Interviewer: The target is UPF0235 protein KDK74_05485 from Opitutaceae: MNSCLITIKAVPNAARSEIIGWMGDVLKVRLKAPPVDGKANAELCRFLAATLGLPKSAVTLATGGSSREKRVRIEDLTLDEVHRQITRP

The starting antibody Fv, numbered sequentially along each chain, is: VH: EVQLQQSGAELVRPGALVKLSCKASGFTDSDYQIHWVKQRPEQGLELIGWIVMEYEYPIYDPKFQDKASITADTSSNTAYLQLSSLTSEDTAVYYCARRTPKGIDYWGQGTTLTVSS VL: DIKMTQSPSSMSASLGESVTITCKASRDLSSKLSWYQQKPWKSPKTLIYYANNLHDGVPSRFSGSGSGQDYSLTISSLESDDTATYYCLQSSSIPWTFGSGTKLELK

Predicted structure:
């Protein structure tokens, strides 16, 4: 059972949730949710799970709940697999 | 009953544009992906790309980035594949398929596209 | 891109026999490999996901095995309904790539 932690730079209050790209090992993500009451954090985890084709429970916030830089745990994928699933242009 | 219903066969001229549809019905979840797959008789199966239905967020195989545009309308649970600048190489059967965390669980019936020069 | 080498390209076998189809990847897939059956003039049908998990409604005479770069689909107790082309698909890396297919015919 493999898992990884990825570092996210979150941009809340966007019109759409979308992946902007990787800056090294940091994934920059635009989120359509406001940065209040955990809404952006919930949207981040939901969006990544849907994008990776994983169950909702497989993507959880590890650290950085109130920070622009967050760490997200992803179950059943290695970091290399995450890079390959969502970063090829 | 659950199904993916694809639009009917298309006969088009080179250089034209076509938009194929795939309507999902009977599914109770909303967090699935719709994949578009091209099949030519001697070329097998090729992934074109996919869309995260809830977010209307497409992802493409790089080989198809300049050929294909994948969109969705979440209110009608319909995904679309638009193909531009058609050539004889685009003559194929196009399938949509639903992916969940357990992989692809349903396939549409296929849409035959014929590009006649 | 991950290269998928599927073998054999075609085969014949008798009712009741067991056959094995293989896919070899150019890199470790971490079991992100699935198997599909396509009968003539029909859409594909999912058999196996994540290398060895039987999809709902698929008979237990179908089985998947393997890890890393080497994967196999085994069909035991062949029935006439098993005449089809079989494809593997790697979903470890974009672009996802299908194997070239194995056409199975019963004698």
């Amino acid at each position: 059972m493999n898992s990884c932690l990825i570092t996210i730079k979150a941009v809340p209050n966007a019109a759409r949730s979308e992946i902007i790209g990787w800056m090294g090992d940091v994934l920059k993500v635009r989120l359509k949710a406001p940065p209040v009451d955990g809404k952006a954090n919930a949207e981040l985890c939901r969006f990544l799970a849907a994008t990776l084709g994983l169950p909702k429970s497989a993507v959880t916030l590890a650290t950085g709940g109130s920070s622009r830089e967050k760490r997200v745990r992803i179950e059943d994928l290695t970091l290399d697999e995450v890079h390959r699933q969502i970063t090829r242009p | 009953e659950v199904q993916l219903q694809q639009s009917g066969a298309e006969l088009v001229r080179p250089g034209a544009l076509v938009k194929l549809s795939c309507k999902a019905s009977g599914f109770t979840d909303s967090d699935y992906q719709i994949h578009w797959v091209k099949q030519r008789p001697e070329q097998g199966l090729e992934l074109i790309g996919w869309i995260v239905m809830e977010y209307e967020y497409p992802i493409y195989d790089p080989k198809f980035q300049d050929k294909a545009s994948i969109t969705a309308d979440t209110s009608s649970n319909t995904a679309y594949l638009q193909l531009s600048s058609l050539t004889s190489e685009d003559t194929a059967v196009y399938y949509c398929a639903r992916r969940t965390p357990k992989g692809i669980d349903y396939w549409g019936q296929g849409t035959t596209l014929t590009v006649s020069s | 891109d991950i290269k998928m080498t599927q073998s054999p390209s075609s085969m014949s076998a008798s009712l009741g026999e067991s056959v094995t189809i293989t896919c070899k990847a150019s890199r470790d897939l971490s079991s992100k490999l699935s198997w599909y059956q396509q009968k003539p003039w029909k859409s594909p049908k999912t058999l196996i996901y994540y290398a060895n998990n039987l999809h709902d409604g698929v008979p237990s005479r179908f089985s998947g095995s393997g890890s890393g770069q080497d994967y196999s689909l085994t069909i035991s107790s062949l029935e006439s309904d098993d005449t089809a082309t079989y494809y593997c698909l790697q979903s470890s890396s974009i672009p996802w790539t299908f194997g070239s297919g194995t056409k199975l015919e019963l004698k």

Designer: Every structure and outcome here is a computed prediction, untested by experiment.

Interviewer: With H: and L: marking the antibody's heavy and light chains, and target residues unprefixed, what does L:N52S do?

Designer: Predicted affinity stays about level. Neither asparagine nor serine at this CDR-L2 position keeps contact with the target, and the starting design remains the incumbent.

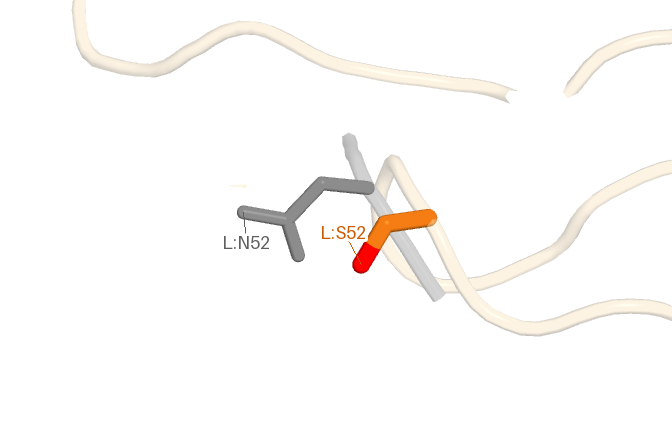
L:N52S has no target residue near enough to draw; close-ups show old side chains in gray, new ones in orange and target residues in blue. Only one of the repeated predictions is pictured each time, with dashes for its possible hydrogen bonds; the text follows the consensus of the predictions, so the two can differ.

Interviewer: What about H:Q33Y/L:S30G?

Designer: Predicted affinity hardly changes, so neither mutation is kept. In CDR-H1, glutamine hydrogen-bonds to the backbone of A50 and T51; tyrosine keeps only the A50 bond and rests against A50 and G53. The pose shifts, H:P101 loses its packing on G53, L54 and P55, and L:G30 gives up a faint touch on E81. Gains and losses may cancel.

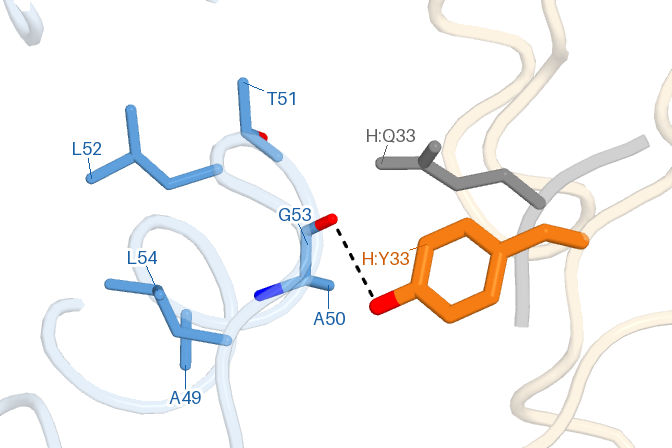
H:Q33Y beside target residues A49 through L54.

Interviewer: And H:Y55R/L:L29I?

Designer: Predicted affinity decreases. H:Y55 in CDR-H2 lies against S17, E43, F47 and A50, and hydrogen-bonds to R46 and the F47 backbone, while L:L29 has no stable contact. The variant cannot be placed reliably, but arginine plausibly suffers from lacking the ring and bringing positive charge near R46.

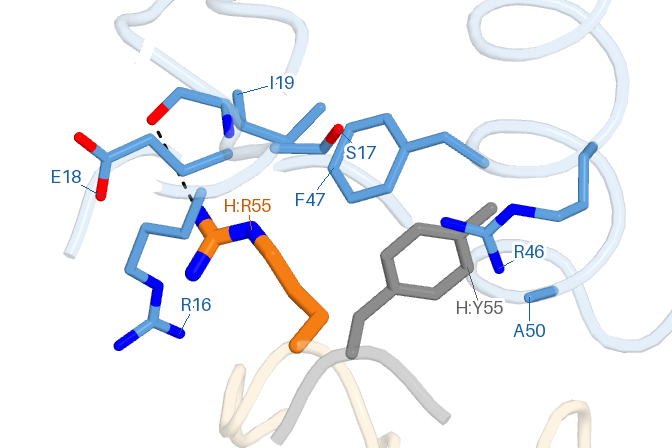
H:Y55R with target residues including S17, R46, F47 and A50.

Interviewer: How does H:Y55F/L:S93E/L:I94V fare?

Designer: Predicted affinity increases greatly, making this the incumbent. H:F55 sheds tyrosine's hydrogen bonds and packs against E43, R46, F47 and A50. In CDR-L3, L:E93 adds a salt bridge to R84, while the smaller L:V94 preserves the backbone bond to R84 and the contact with Q85. L:K32 loses its bond to the D76 backbone. The new charge pair probably helps, though no mutation is isolated.

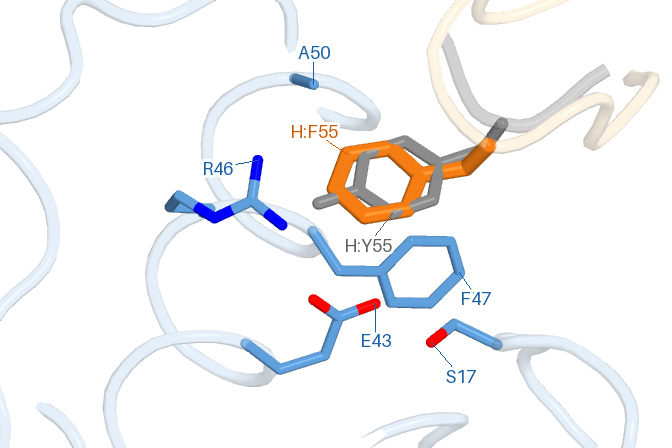
H:Y55F among target residues S17, E43, R46, F47 and A50.

Interviewer: On that incumbent, what does H:E54Q/H:Y57D do?

Designer: It brings a large decrease in predicted affinity. In CDR-H2, H:E54 forms a salt bridge with R46, and H:Y57 covers E18, I19 and F47. No dependable pose emerges, but glutamine removes the pairing charge, and aspartate would replace a broad ring with a small acid near E18. Either could hurt.

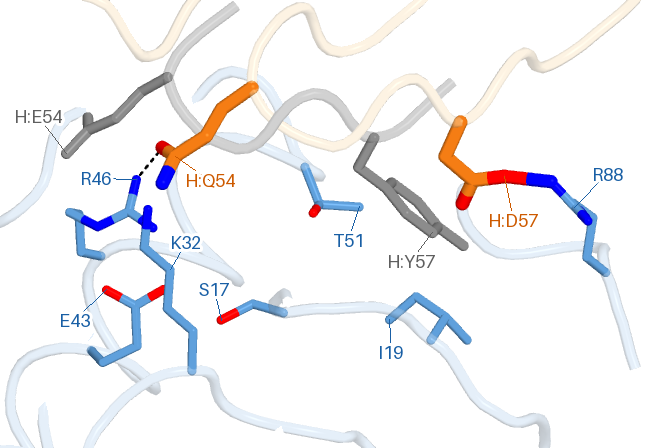
H:E54Q/H:Y57D with target residues including I19, E43 and R46.

Interviewer: What happens with H:Y57S/L:V94P?

Designer: Predicted affinity decreases sharply. Serine retains F47 but loses E18 and I19. Proline still touches R84 and Q85, but the backbone bond to R84 disappears, consistent with its missing amide hydrogen. Elsewhere, L:S30 loses a hydrogen bond to E81, and gains such as an H:D31 salt bridge to K56 evidently fail to compensate.

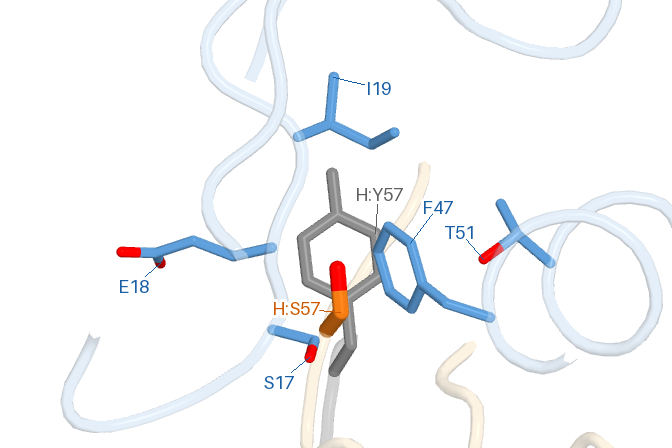
H:Y57S near target residues E18, I19 and F47.

Interviewer: And H:D31F/H:R99Y/L:V94E?

Designer: There is a steep decrease in predicted affinity. In the incumbent, H:D31 sits by K56, H:R99 in CDR-H3 grazes L52 and G53, and L:V94 holds R84 and Q85. The variant adds two bulky rings and alters charge at all three positions. Its placement is uncertain, so contacts cannot identify the cause.

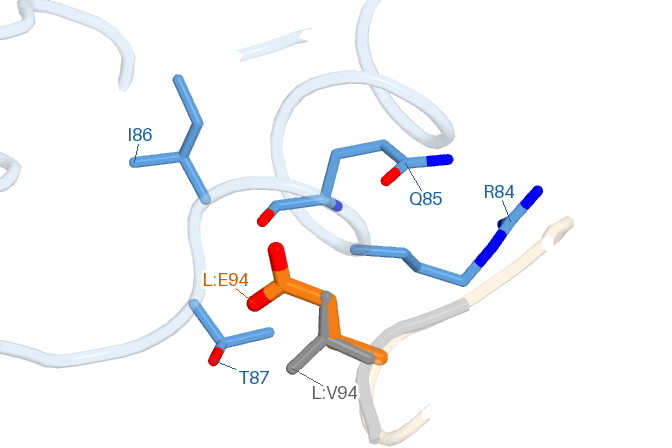
L:V94E laid onto the incumbent's pose, beside target residues R84 through T87.

Interviewer: What comes of H:F55W/H:Y57W/L:V94N?

Designer: Predicted affinity decreases greatly. Both original rings meet F47, so two tryptophans might crowd that patch, while asparagine puts a polar group where valine meets Q85. Without a trustworthy pose, these remain guesses.

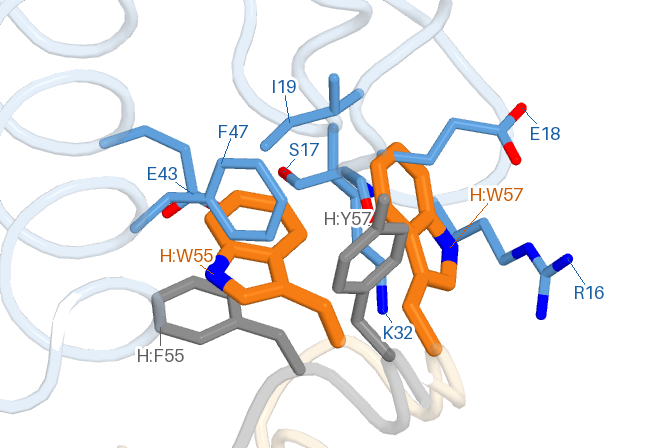
H:F55W/H:Y57W laid onto the incumbent's pose, near target residues E18, I19, E43 and F47.

Interviewer: How about H:S30T/H:K102R/L:H55Q?

Designer: Predicted affinity is essentially unchanged, and the incumbent stays. Although all three positions lie in CDRs, none engages the target steadily before or after mutation.

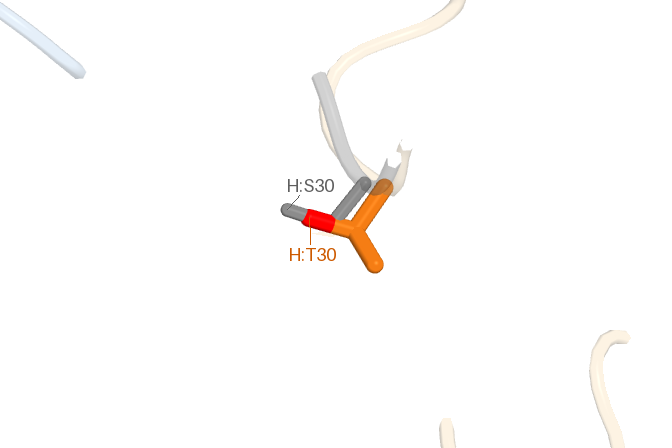
H:S30T, with no target residue close enough to draw.

Interviewer: What does H:P101M/L:V94I give?

Designer: A large decrease in predicted affinity. Proline in CDR-H3 fits against the target loop at G53, L54 and P55, whereas methionine reaches only P55. L:I94 keeps valine's contacts and adds R88. Losing proline's compact, rigid fit is a plausible cause, but the larger isoleucine may contribute.

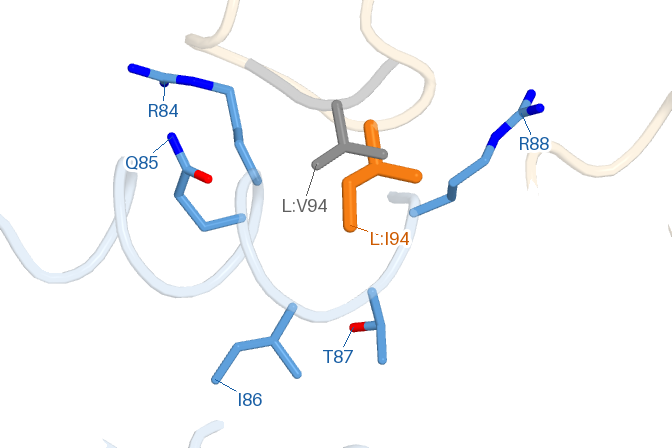
L:V94I alongside target residues R84 through R88.

Interviewer: And L:S30N/L:N53K?

Designer: Predicted affinity increases, and both mutations join the incumbent. L:N30 in CDR-L1 hydrogen-bonds to E81, as serine does, and position L:53 in CDR-L2 has no lasting contact either way. The longer amide may reach E81 more comfortably, but the contacts do not explain the gain.

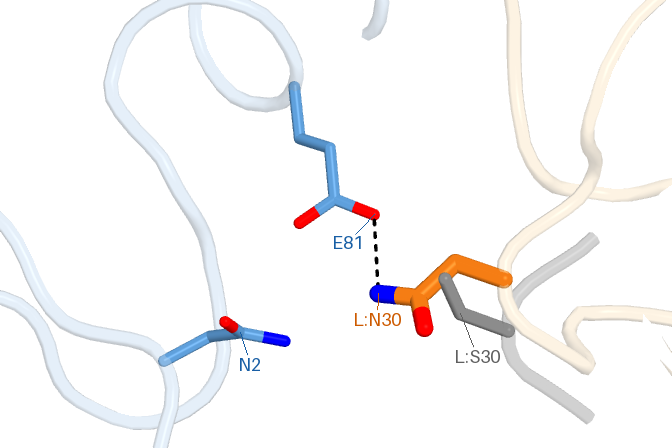
L:S30N with target residues N2 and E81.

Interviewer: What is the effect of H:F55Y/L:K32R/L:E93G?

Designer: Predicted affinity decreases substantially. H:Y55 regains its hydrogen bond to R46, but L:R32 trades lysine's salt bridge with E81 for a bond to the D76 backbone. L:G93 only brushes R84 and Q85, where glutamate rests against R84. A looser hold on this charged target helix may account for the loss.

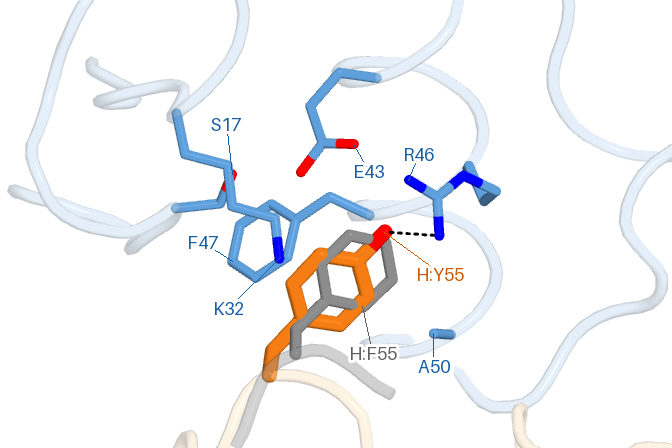
H:F55Y amid target residues including S17, E43, R46 and F47.

Interviewer: What about H:Y57I alone?

Designer: That single mutation sharply decreases predicted affinity. Isoleucine keeps E18 but loses I19 and F47, while H:F55 picks up S17. Hydrophobicity alone seems insufficient here; tyrosine's long, flat side chain probably spans a surface that a short, branched one cannot.

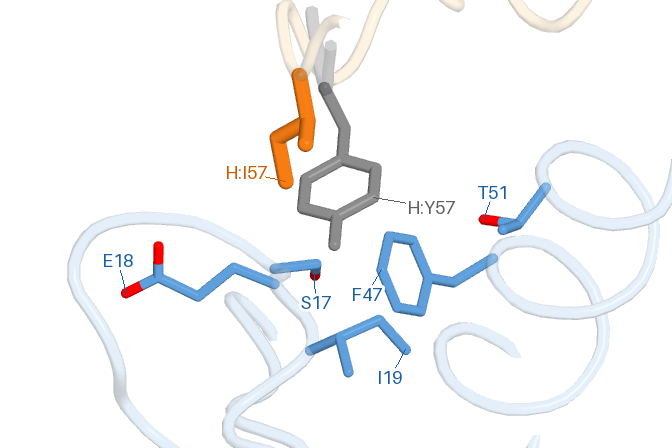
H:Y57I facing target residues E18, I19 and F47.

Interviewer: And H:Y57L/H:P101Q/L:S92T?

Designer: Predicted affinity decreases by a wide margin. Leucine holds only F47 of tyrosine's three partners. H:Q101 keeps P55 and makes a backbone bond to G53, but loses L54. L:T92 loses serine's backbone hydrogen bond to Q85 and merely skims the helix. All three could contribute.

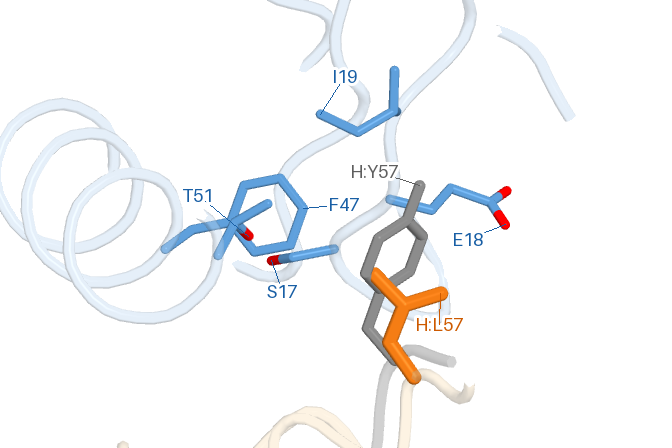
H:Y57L next to target residues E18, I19 and F47.

Interviewer: How does H:D31Y alone fare?

Designer: Predicted affinity increases, and this variant becomes the incumbent. Aspartate in CDR-H1 scarcely reaches A50 and K56. Tyrosine packs against A49, A50 and K56, and hydrogen-bonds to the backbone of A49, A50 and L54. A ring with a polar tip appears well suited to this helix end, where backbone groups are available.

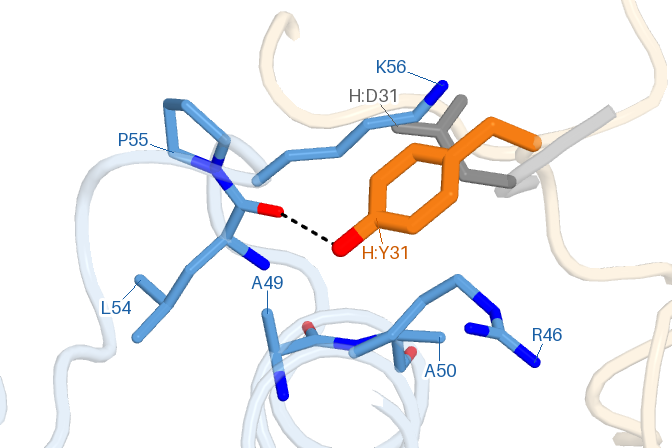
H:D31Y by target residues A49, A50, L54 and K56.

Interviewer: What happens with H:Y31D/L:N30S/L:E93G?

Designer: Predicted affinity decreases steeply. H:D31 retains only the K56 contact, L:S30 bonds to E81 without asparagine's packing, and L:G93 loses the R84 salt bridge. New hydrogen bonds from L:K32 to D76 and L:S92 to Q85 apparently cannot offset those losses.

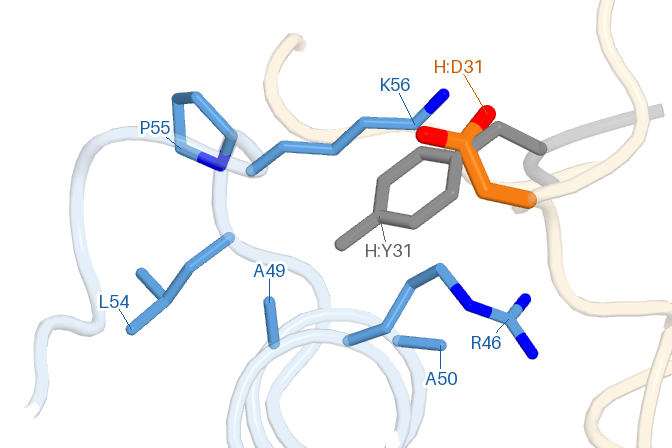
H:Y31D by target residues A49, A50, L54 and K56.

Interviewer: Which design is best overall?

Designer: The one carrying H:D31Y/H:Y55F/L:S30N/L:N53K/L:S93E/L:I94V, with a confidently modelled interface and predicted affinity far above the start: VH: EVQLQQSGAELVRPGALVKLSCKASGFTDSYYQIHWVKQRPEQGLELIGWIVMEFEYPIYDPKFQDKASITADTSSNTAYLQLSSLTSEDTAVYYCARRTPKGIDYWGQGTTLTVSS VL: DIKMTQSPSSMSASLGESVTITCKASRDLNSKLSWYQQKPWKSPKTLIYYANKLHDGVPSRFSGSGSGQDYSLTISSLESDDTATYYCLQSSEVPWTFGSGTKLELK

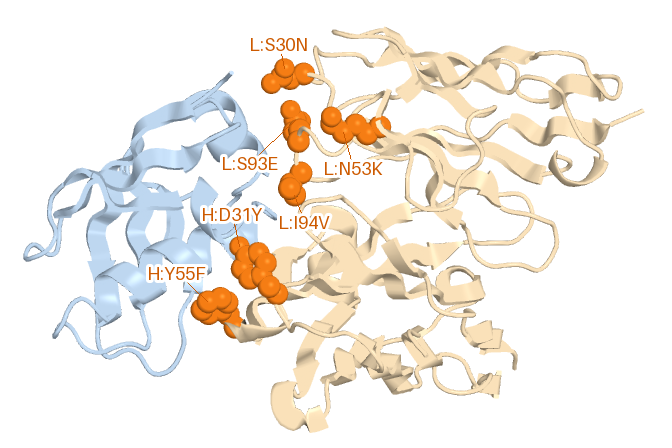
The final complex, with the target pale blue, the binder pale orange and side chains that differ from the start as orange spheres.

Interviewer: What does this target want from a binder?

Designer: The predictions favor heavy-chain aromatics around the target helix bearing F47 and A50. Single mutations support tyrosine at H:31, for packing and bonds to the target backbone, and at H:57, for spanning E18, I19 and F47. Combined variants suggest phenylalanine at H:55, glutamate at H:54 facing R46, and proline at H:101 against L54 and P55.

On the light chain, they favor complementing the helix bearing E81 and R84: L:K32 and L:N30 toward E81, L:E93 toward R84, and L:V94 with its backbone bond intact, all inferred from combined mutations. They disfavor small or aliphatic replacements for H:Y57 and, less certainly, arginine at H:55, paired tryptophans in CDR-H2, glycine at L:93 and proline at L:94.